# Reading a minibinder's interface with an HslV family peptidase

Our target was a peptidase of the HslV family. Its site combined a largely hydrophobic helix face, neighbouring strands and loops rich in charged residues.

The target sequence: MTTIAFDGKVLAADGQLTRGSNICNLNTQKLFICPSDEEWWITGERIVAFGVSGDITGQLALLETVRLRPGYKGLTQSSQLPAKMDFTFLMLLASGKAIVGGKREDDVTLWWSEATPPLATGSGYEYALGAMKMGANAVRAVEIASECDIYTGGEISTYELRR

The starting minibinder, 79 residues long: QKDNRKYPAEEVKEILVELAVDEFGLNEEQTKQLEEILSKYVEKSPTVTAEEYVEMMKNLAALAYLGPGIIYKPGELKV

Modelled complex:
Amino acid sequence: MTTIAFDGKVLAADGQLTRGSNICNLNTQKLFICPSDEEWWITGERIVAFGVSGDITGQLALLETVRLRPGYKGLTQSSQLPAKMDFTFLMLLASGKAIVGGKREDDVTLWWSEATPPLATGSGYEYALGAMKMGANAVRAVEIASECDIYTGGEISTYELRR
Amino acid sequence: QKDNRKYPAEEVKEILVELAVDEFGLNEEQTKQLEEILSKYVEKSPTVTAEEYVEMMKNLAALAYLGPGIIYKPGELKV
């Protein structure tokens, strides 16, 4: 359970990890920034950062899939992951584009689409999106979501998209 | 259940151990603990099911986010 928001400049995420009704952690890493010594790709375009919401294994699966490695071209239309995971993600590309996507529990393939900010995903996404539509930045949108969504909370992490 | 594929167990273990070190920064003790847990899947069969692959991922997540020495049933962890 999560709120991830992108206002066109900043990608923000909460830090709350939940197990059932229990809060397990308030400083969980939900944003992943591509290290300088790695290359992350989606359909031939370079990924600079992303955030994941849903099953915790979605972060691991997505990280494995986007990495350029021998025998792997990053995330493509032919990429497949194990079923039994349900998650969504927000990605920022080096081009400045933003991607919203996910994987349904029963599917082995991912869906995604380019989208225009403001964008949000996760259990609190409606609160964050509404806040940004009224003029809030991404950090403030996540703060508002944490006041409304019991599954959003903790430390807010950020990544600023630069030109 | 749509995913009837079998995944090479040793390859899955290698991928997850690499991910643990490279992206999650697990220390030597945590990595050794992870290798011991994942080796049980490799010893049982040369392949793993989708469910087993997800279980192996959940064990990595538990070590990365809940810390060494904490044992939780994999599953129901949400971000």

Every structure and binding effect here was computed, and none was measured. Each step made substitutions in the baseline, meaning the best binder so far.

## 1. R5->K

Carrying R5->K, the binder was predicted to bind about as well as the baseline, which we kept. In the binder's opening loop, arginine had hydrogen-bonded to target Q80 and the backbone of L81. Lysine only grazed Q80, so those bonds seemed dispensable, at least with the positive charge preserved.

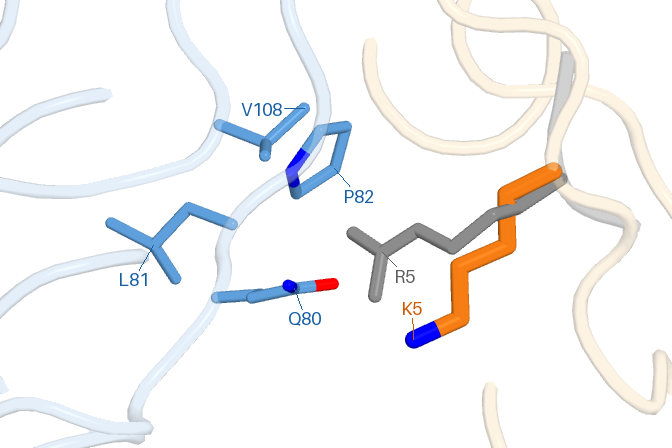
R5->K beside target Q80, L81 and P82, with the old side chain gray, the new one orange and target residues blue. In every panel, a dashed line is a polar contact in that particular model; a bond that most other predictions lack is treated as absent in the text.

## 2. E18->D

Following E18->D, the modelled complex was about equally stable, and the baseline stayed. From the binder's first helix, glutamate had formed salt bridges with target R67 and R69. The shorter aspartate made no lasting contact, suggesting that those bridges contributed little.

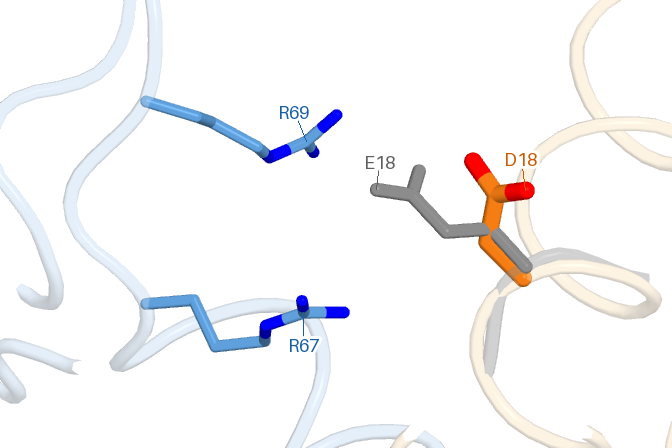
E18->D near target R67 and R69.

## 3. Y7->E + L19->E + V79->A

Predicted binding after Y7->E + L19->E + V79->A fell sharply, and we kept the baseline. Binder Y7 had brushed target L81 and P82, while binder L19 had rested on target L60 and L63. The binder's terminal V79 had nestled among target K30, S53, I56 and Q59.

The variant could not be placed reliably. Charging a hydrophobic contact and shrinking the valine were both plausible costs, but we could not separate them.

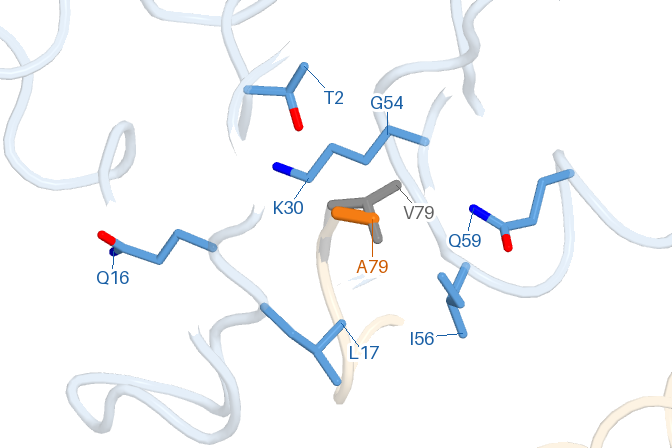
V79->A among target K30, G54, I56 and Q59.

## 4. D3->I

D3->I deserved a look because it impaired predicted binding; the baseline stood. This loop aspartate had hydrogen-bonded to the backbone of target A83 and touched V108. An isoleucine side chain cannot make that bond, a possible explanation, although the variant's placement was uncertain.

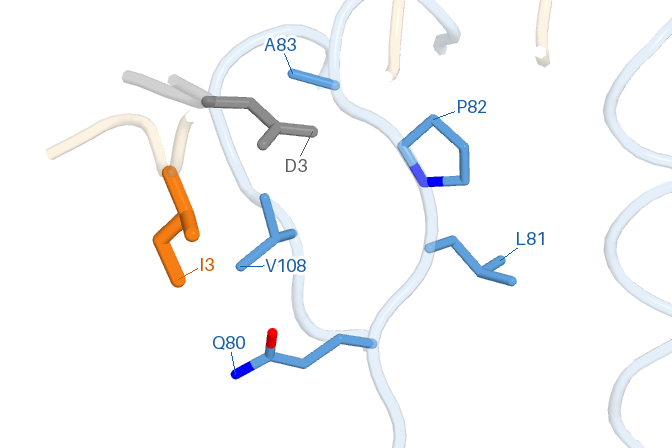
D3->I beside target A83 and V108.

## 5. Y7->W + A61->W + K78->E

Carrying Y7->W + A61->W + K78->E, the binder was predicted to be weaker and was set aside. Binder A61, in the third helix, had sat against target I56, and K78, in the binder's tail, had paired with target D55. Repulsion from D55 or crowding by either tryptophan might have been responsible, but no dependable structure emerged.

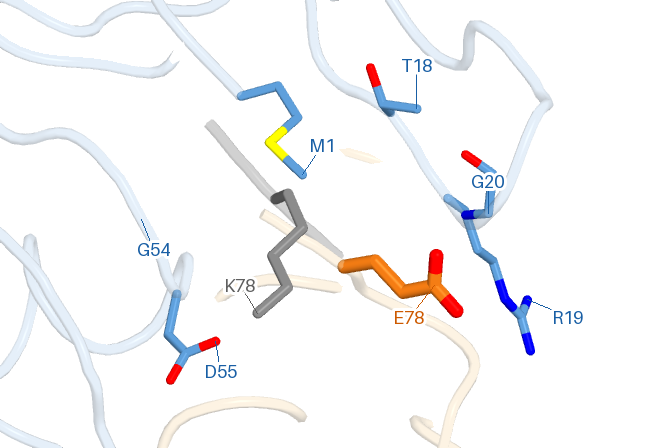
K78->E near target M1, T18 and D55, with the variant laid onto the earlier design's pose.

## 6. R5->M

Following R5->M, the complex was computed to be less stable, so arginine stayed. Methionine offered length without the charge or the groups that had bonded to target Q80 and L81. Its placement was unresolved, but the tolerance of lysine pointed toward charge.

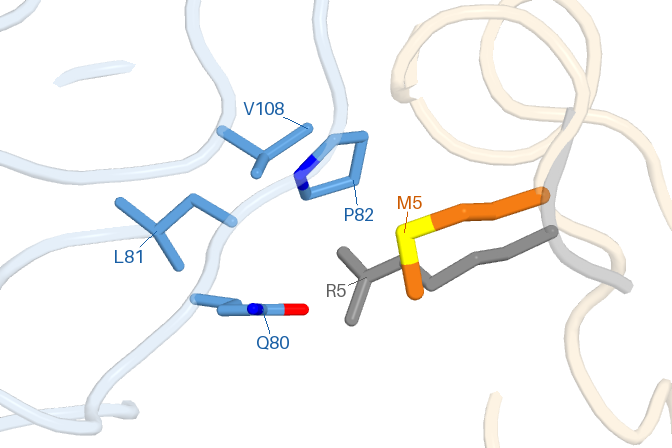
R5->M beside target Q80 and L81.

## 7. A50->S

Predicted binding after A50->S was essentially unchanged, and we kept alanine. Both small residues lay against target P82 from the binder's third helix. The added hydroxyl brought no evident benefit, and binder V54 lost contact with target M85 at no apparent net cost.

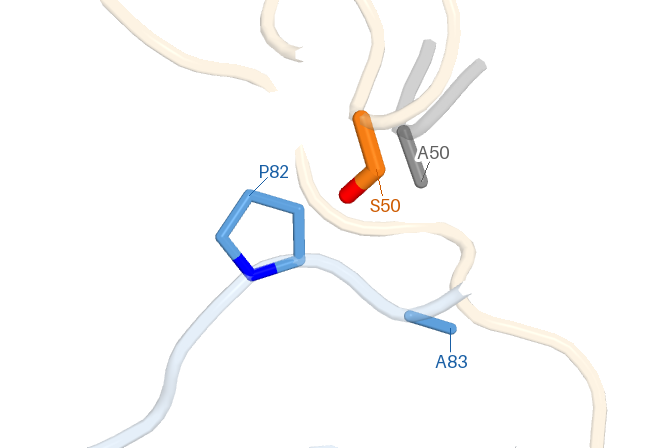
A50->S beside target P82 and A83.

## 8. D22->R

D22->R merited attention because it improved predicted binding, and it entered the baseline. On the binder's first helix, aspartate had paired with target R67. Arginine paired with target E38 instead, although it lay near the positive R67.

Salt bridges from binder E18 to target R69 and from binder E23 to target R67 also disappeared. Perhaps engaging E38, which lay close to the binder's acidic E23, outweighed those costs.

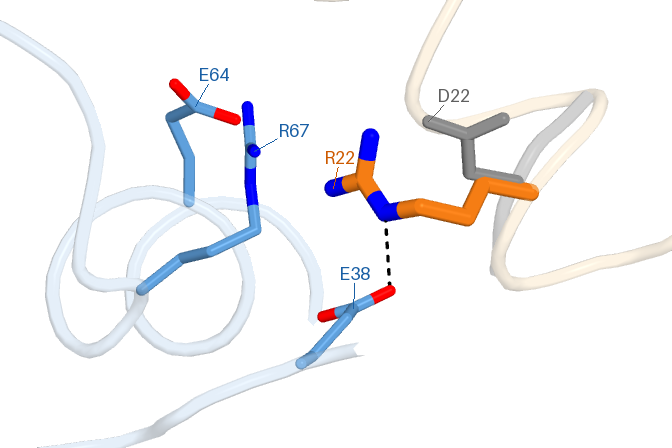
D22->R among target E38, E64 and R67.

## 9. L19->Y

Carrying L19->Y, the binder was expected to be far weaker than the new baseline, so leucine remained. It had fitted against L60 and L63 on the target helix. The variant had no trustworthy placement, but the larger, more polar tyrosine may have suited that space poorly.

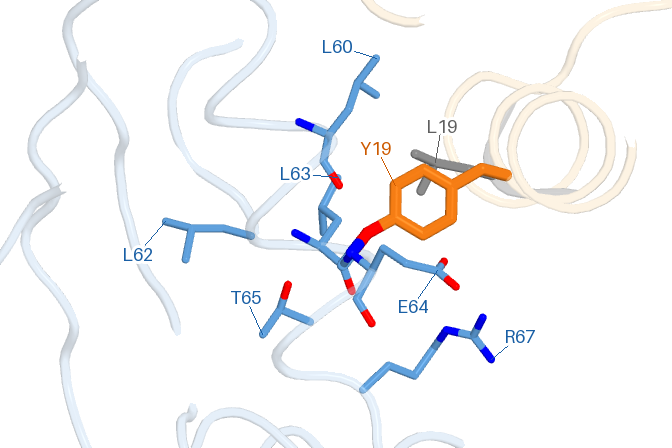
L19->Y against target L60, L63 and E64.

## 10. E23->Y

Following E23->Y, the modelled complex was more stable, and we carried the substitution forward. This first-helix glutamate had touched target L63 while sitting near the like charge of E38. Tyrosine lay against target P35, E38, W40, L63 and R67, hydrogen-bonding to E38 and R67.

Replacing repulsion with broad aromatic packing probably helped, even though binder L19 lost contact with target L63, and binder M57 with target M85.

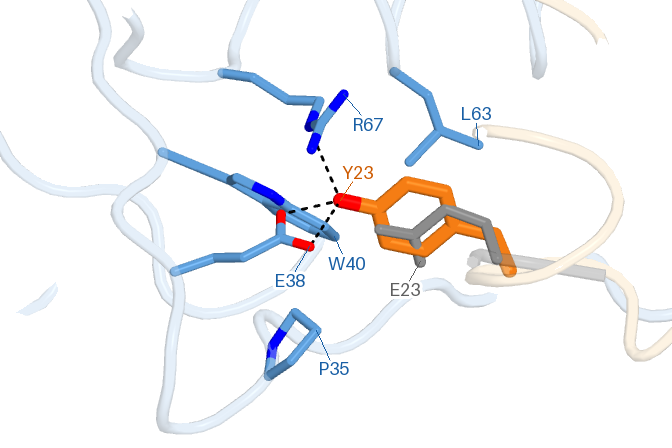
E23->Y among target P35, E38, W40, L63 and R67.

## 11. R5->E

Predicted binding after R5->E was reduced, and the baseline held. Glutamate lost arginine's contacts with target Q80 and L81. Binder D3 also lost its bond to target A83 and its contact with V108, and binder Y65 its bond to target N25. Taken with lysine and methionine, this suggested a preference for positive charge here.

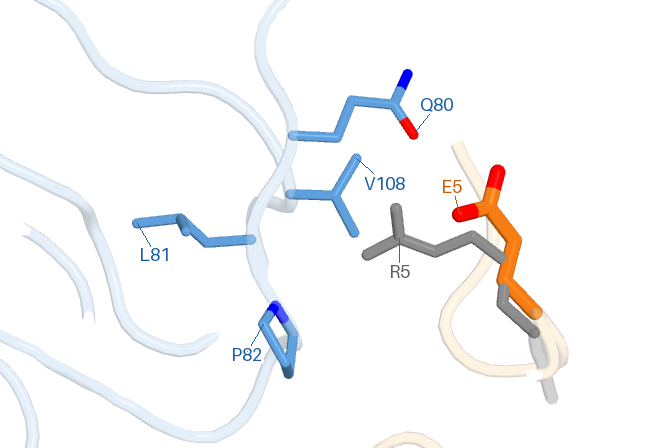
R5->E near target Q80, L81 and V108.

## 12. A61->L

A61->L was of interest because it hardly moved predicted binding; we kept alanine. Leucine preserved the contact with target I56 and also reached target T57 and L60, while binder L19 gained contact with target E64. There was evidently room, but the contacts did not explain why filling it brought no gain.

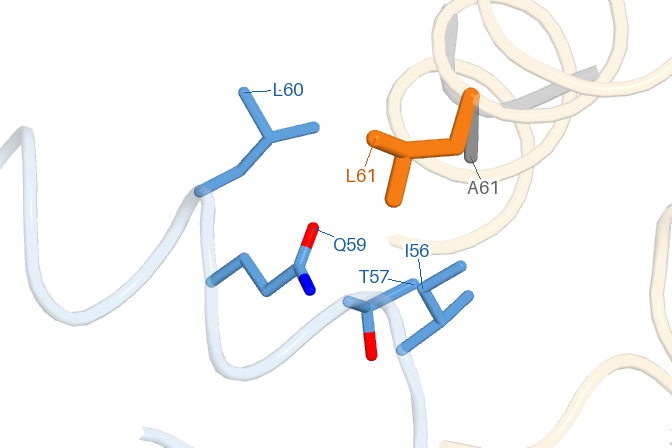
A61->L against target I56, T57 and L60.

## 13. F24->G

Carrying F24->G, the binder was predicted to be far weaker and was dropped. From the first helix, the ring had covered target F32, L60 and L63. Glycine held none of them, and binder M57 lost touch with target L60. The bared hydrophobic patch was the likely cause, and glycine may also have loosened the helix.

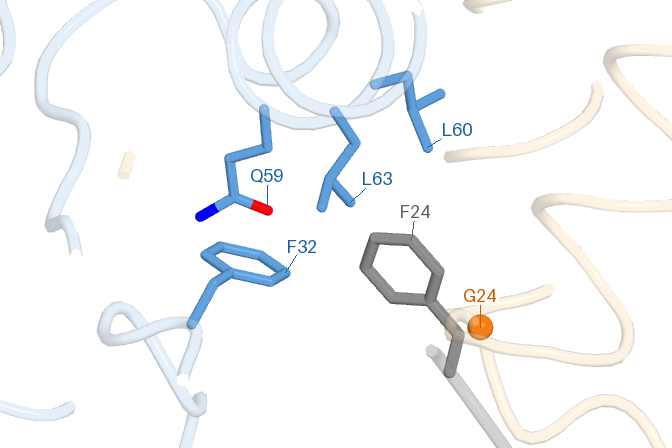
F24->G beside target F32, L60 and L63.

## 14. Q1->S + K58->V + L60->T

Following Q1->S + K58->V + L60->T, the modelled complex was far more stable, and this variant became the baseline. Binder position 1 made no persistent contact either way. In the third helix, K58 had leaned on target T57, whereas valine only skimmed I56 and T57. Binder T60 kept leucine's contact with target L60.

Elsewhere, binder Y7 settled against target P82, and binder L19 against target L63 and E64. Binder R22 lost both its packing on target E38 and its unfavorable approach to R67, while binder Y23 lost its bond to R67. These shifts did not clearly explain so large a gain, and no substitution could be credited alone.

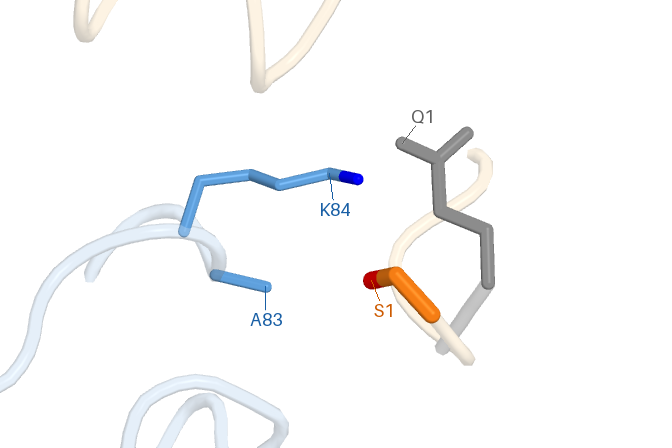
Q1->S with target A83 and K84.

## 15. Y23->I + M57->Y + V79->E

Predicted binding after Y23->I + M57->Y + V79->E declined, leaving the baseline in place. Binder I23 touched target F32 and L63 but gave up tyrosine's contacts with P35, E38, W40 and R67. Binder L19 also came away from target L60 and L63.

Those losses may have outweighed new hydrogen bonds, including binder Y57 to target E64 and binder E79 to target Q59, though no substitution was tested separately.

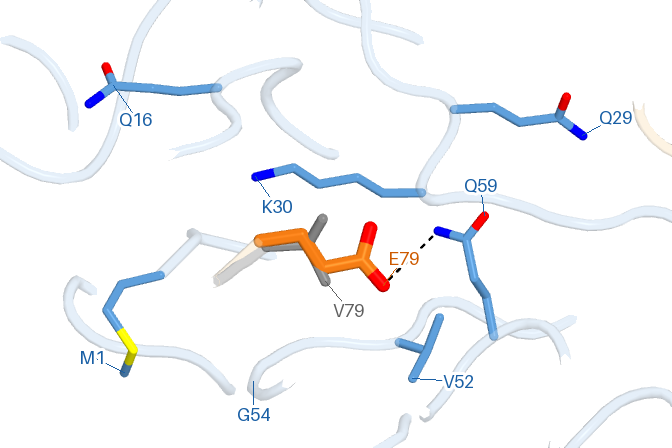
V79->E among target M1, K30, G54 and Q59.

## What the predictions favored

The best design came from step 14 and carried Q1->S + D22->R + E23->Y + K58->V + L60->T. It was predicted to bind far better than the start, through a confidently modelled interface.

Its sequence: SKDNRKYPAEEVKEILVELAVRYFGLNEEQTKQLEEILSKYVEKSPTVTAEEYVEMMVNTAALAYLGPGIIYKPGELKV

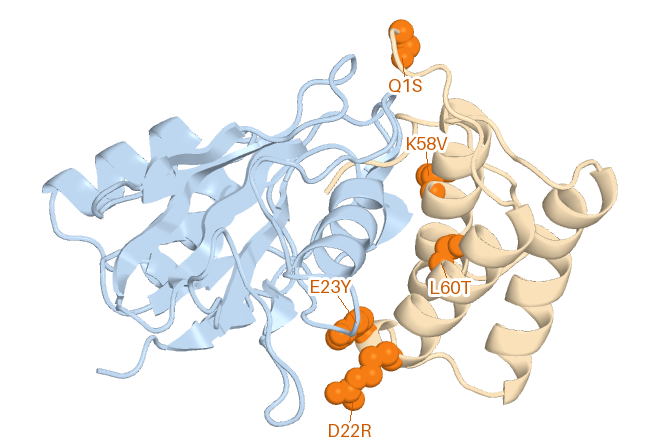
The final complex, with the target pale blue, the binder pale orange and side chains that differ from the start as orange spheres.

So what did this target want? On the binder's first helix, the predictions favored leucine at 19 and phenylalanine at 24 against the hydrophobic patch around target L60. Beside them, they favored arginine at 22, paired with target D37 and E38, and tyrosine at 23, reaching target P35 and W40.

In the opening loop, they favored aspartate at 3 and a positive side chain at 5. The third helix tolerated serine at 50 and leucine at 61, while V58 and T60 were supported only together with S1. The binder's tail, L77 to V79, lay along the target through backbone hydrogen bonds, with K78 paired to target D55, although its side chains were never tested alone.

The predictions argued against tyrosine at binder position 19, glycine at 24, isoleucine at 3 and losing the positive charge at 5. They also cautioned against assuming that more contacts meant a better binder.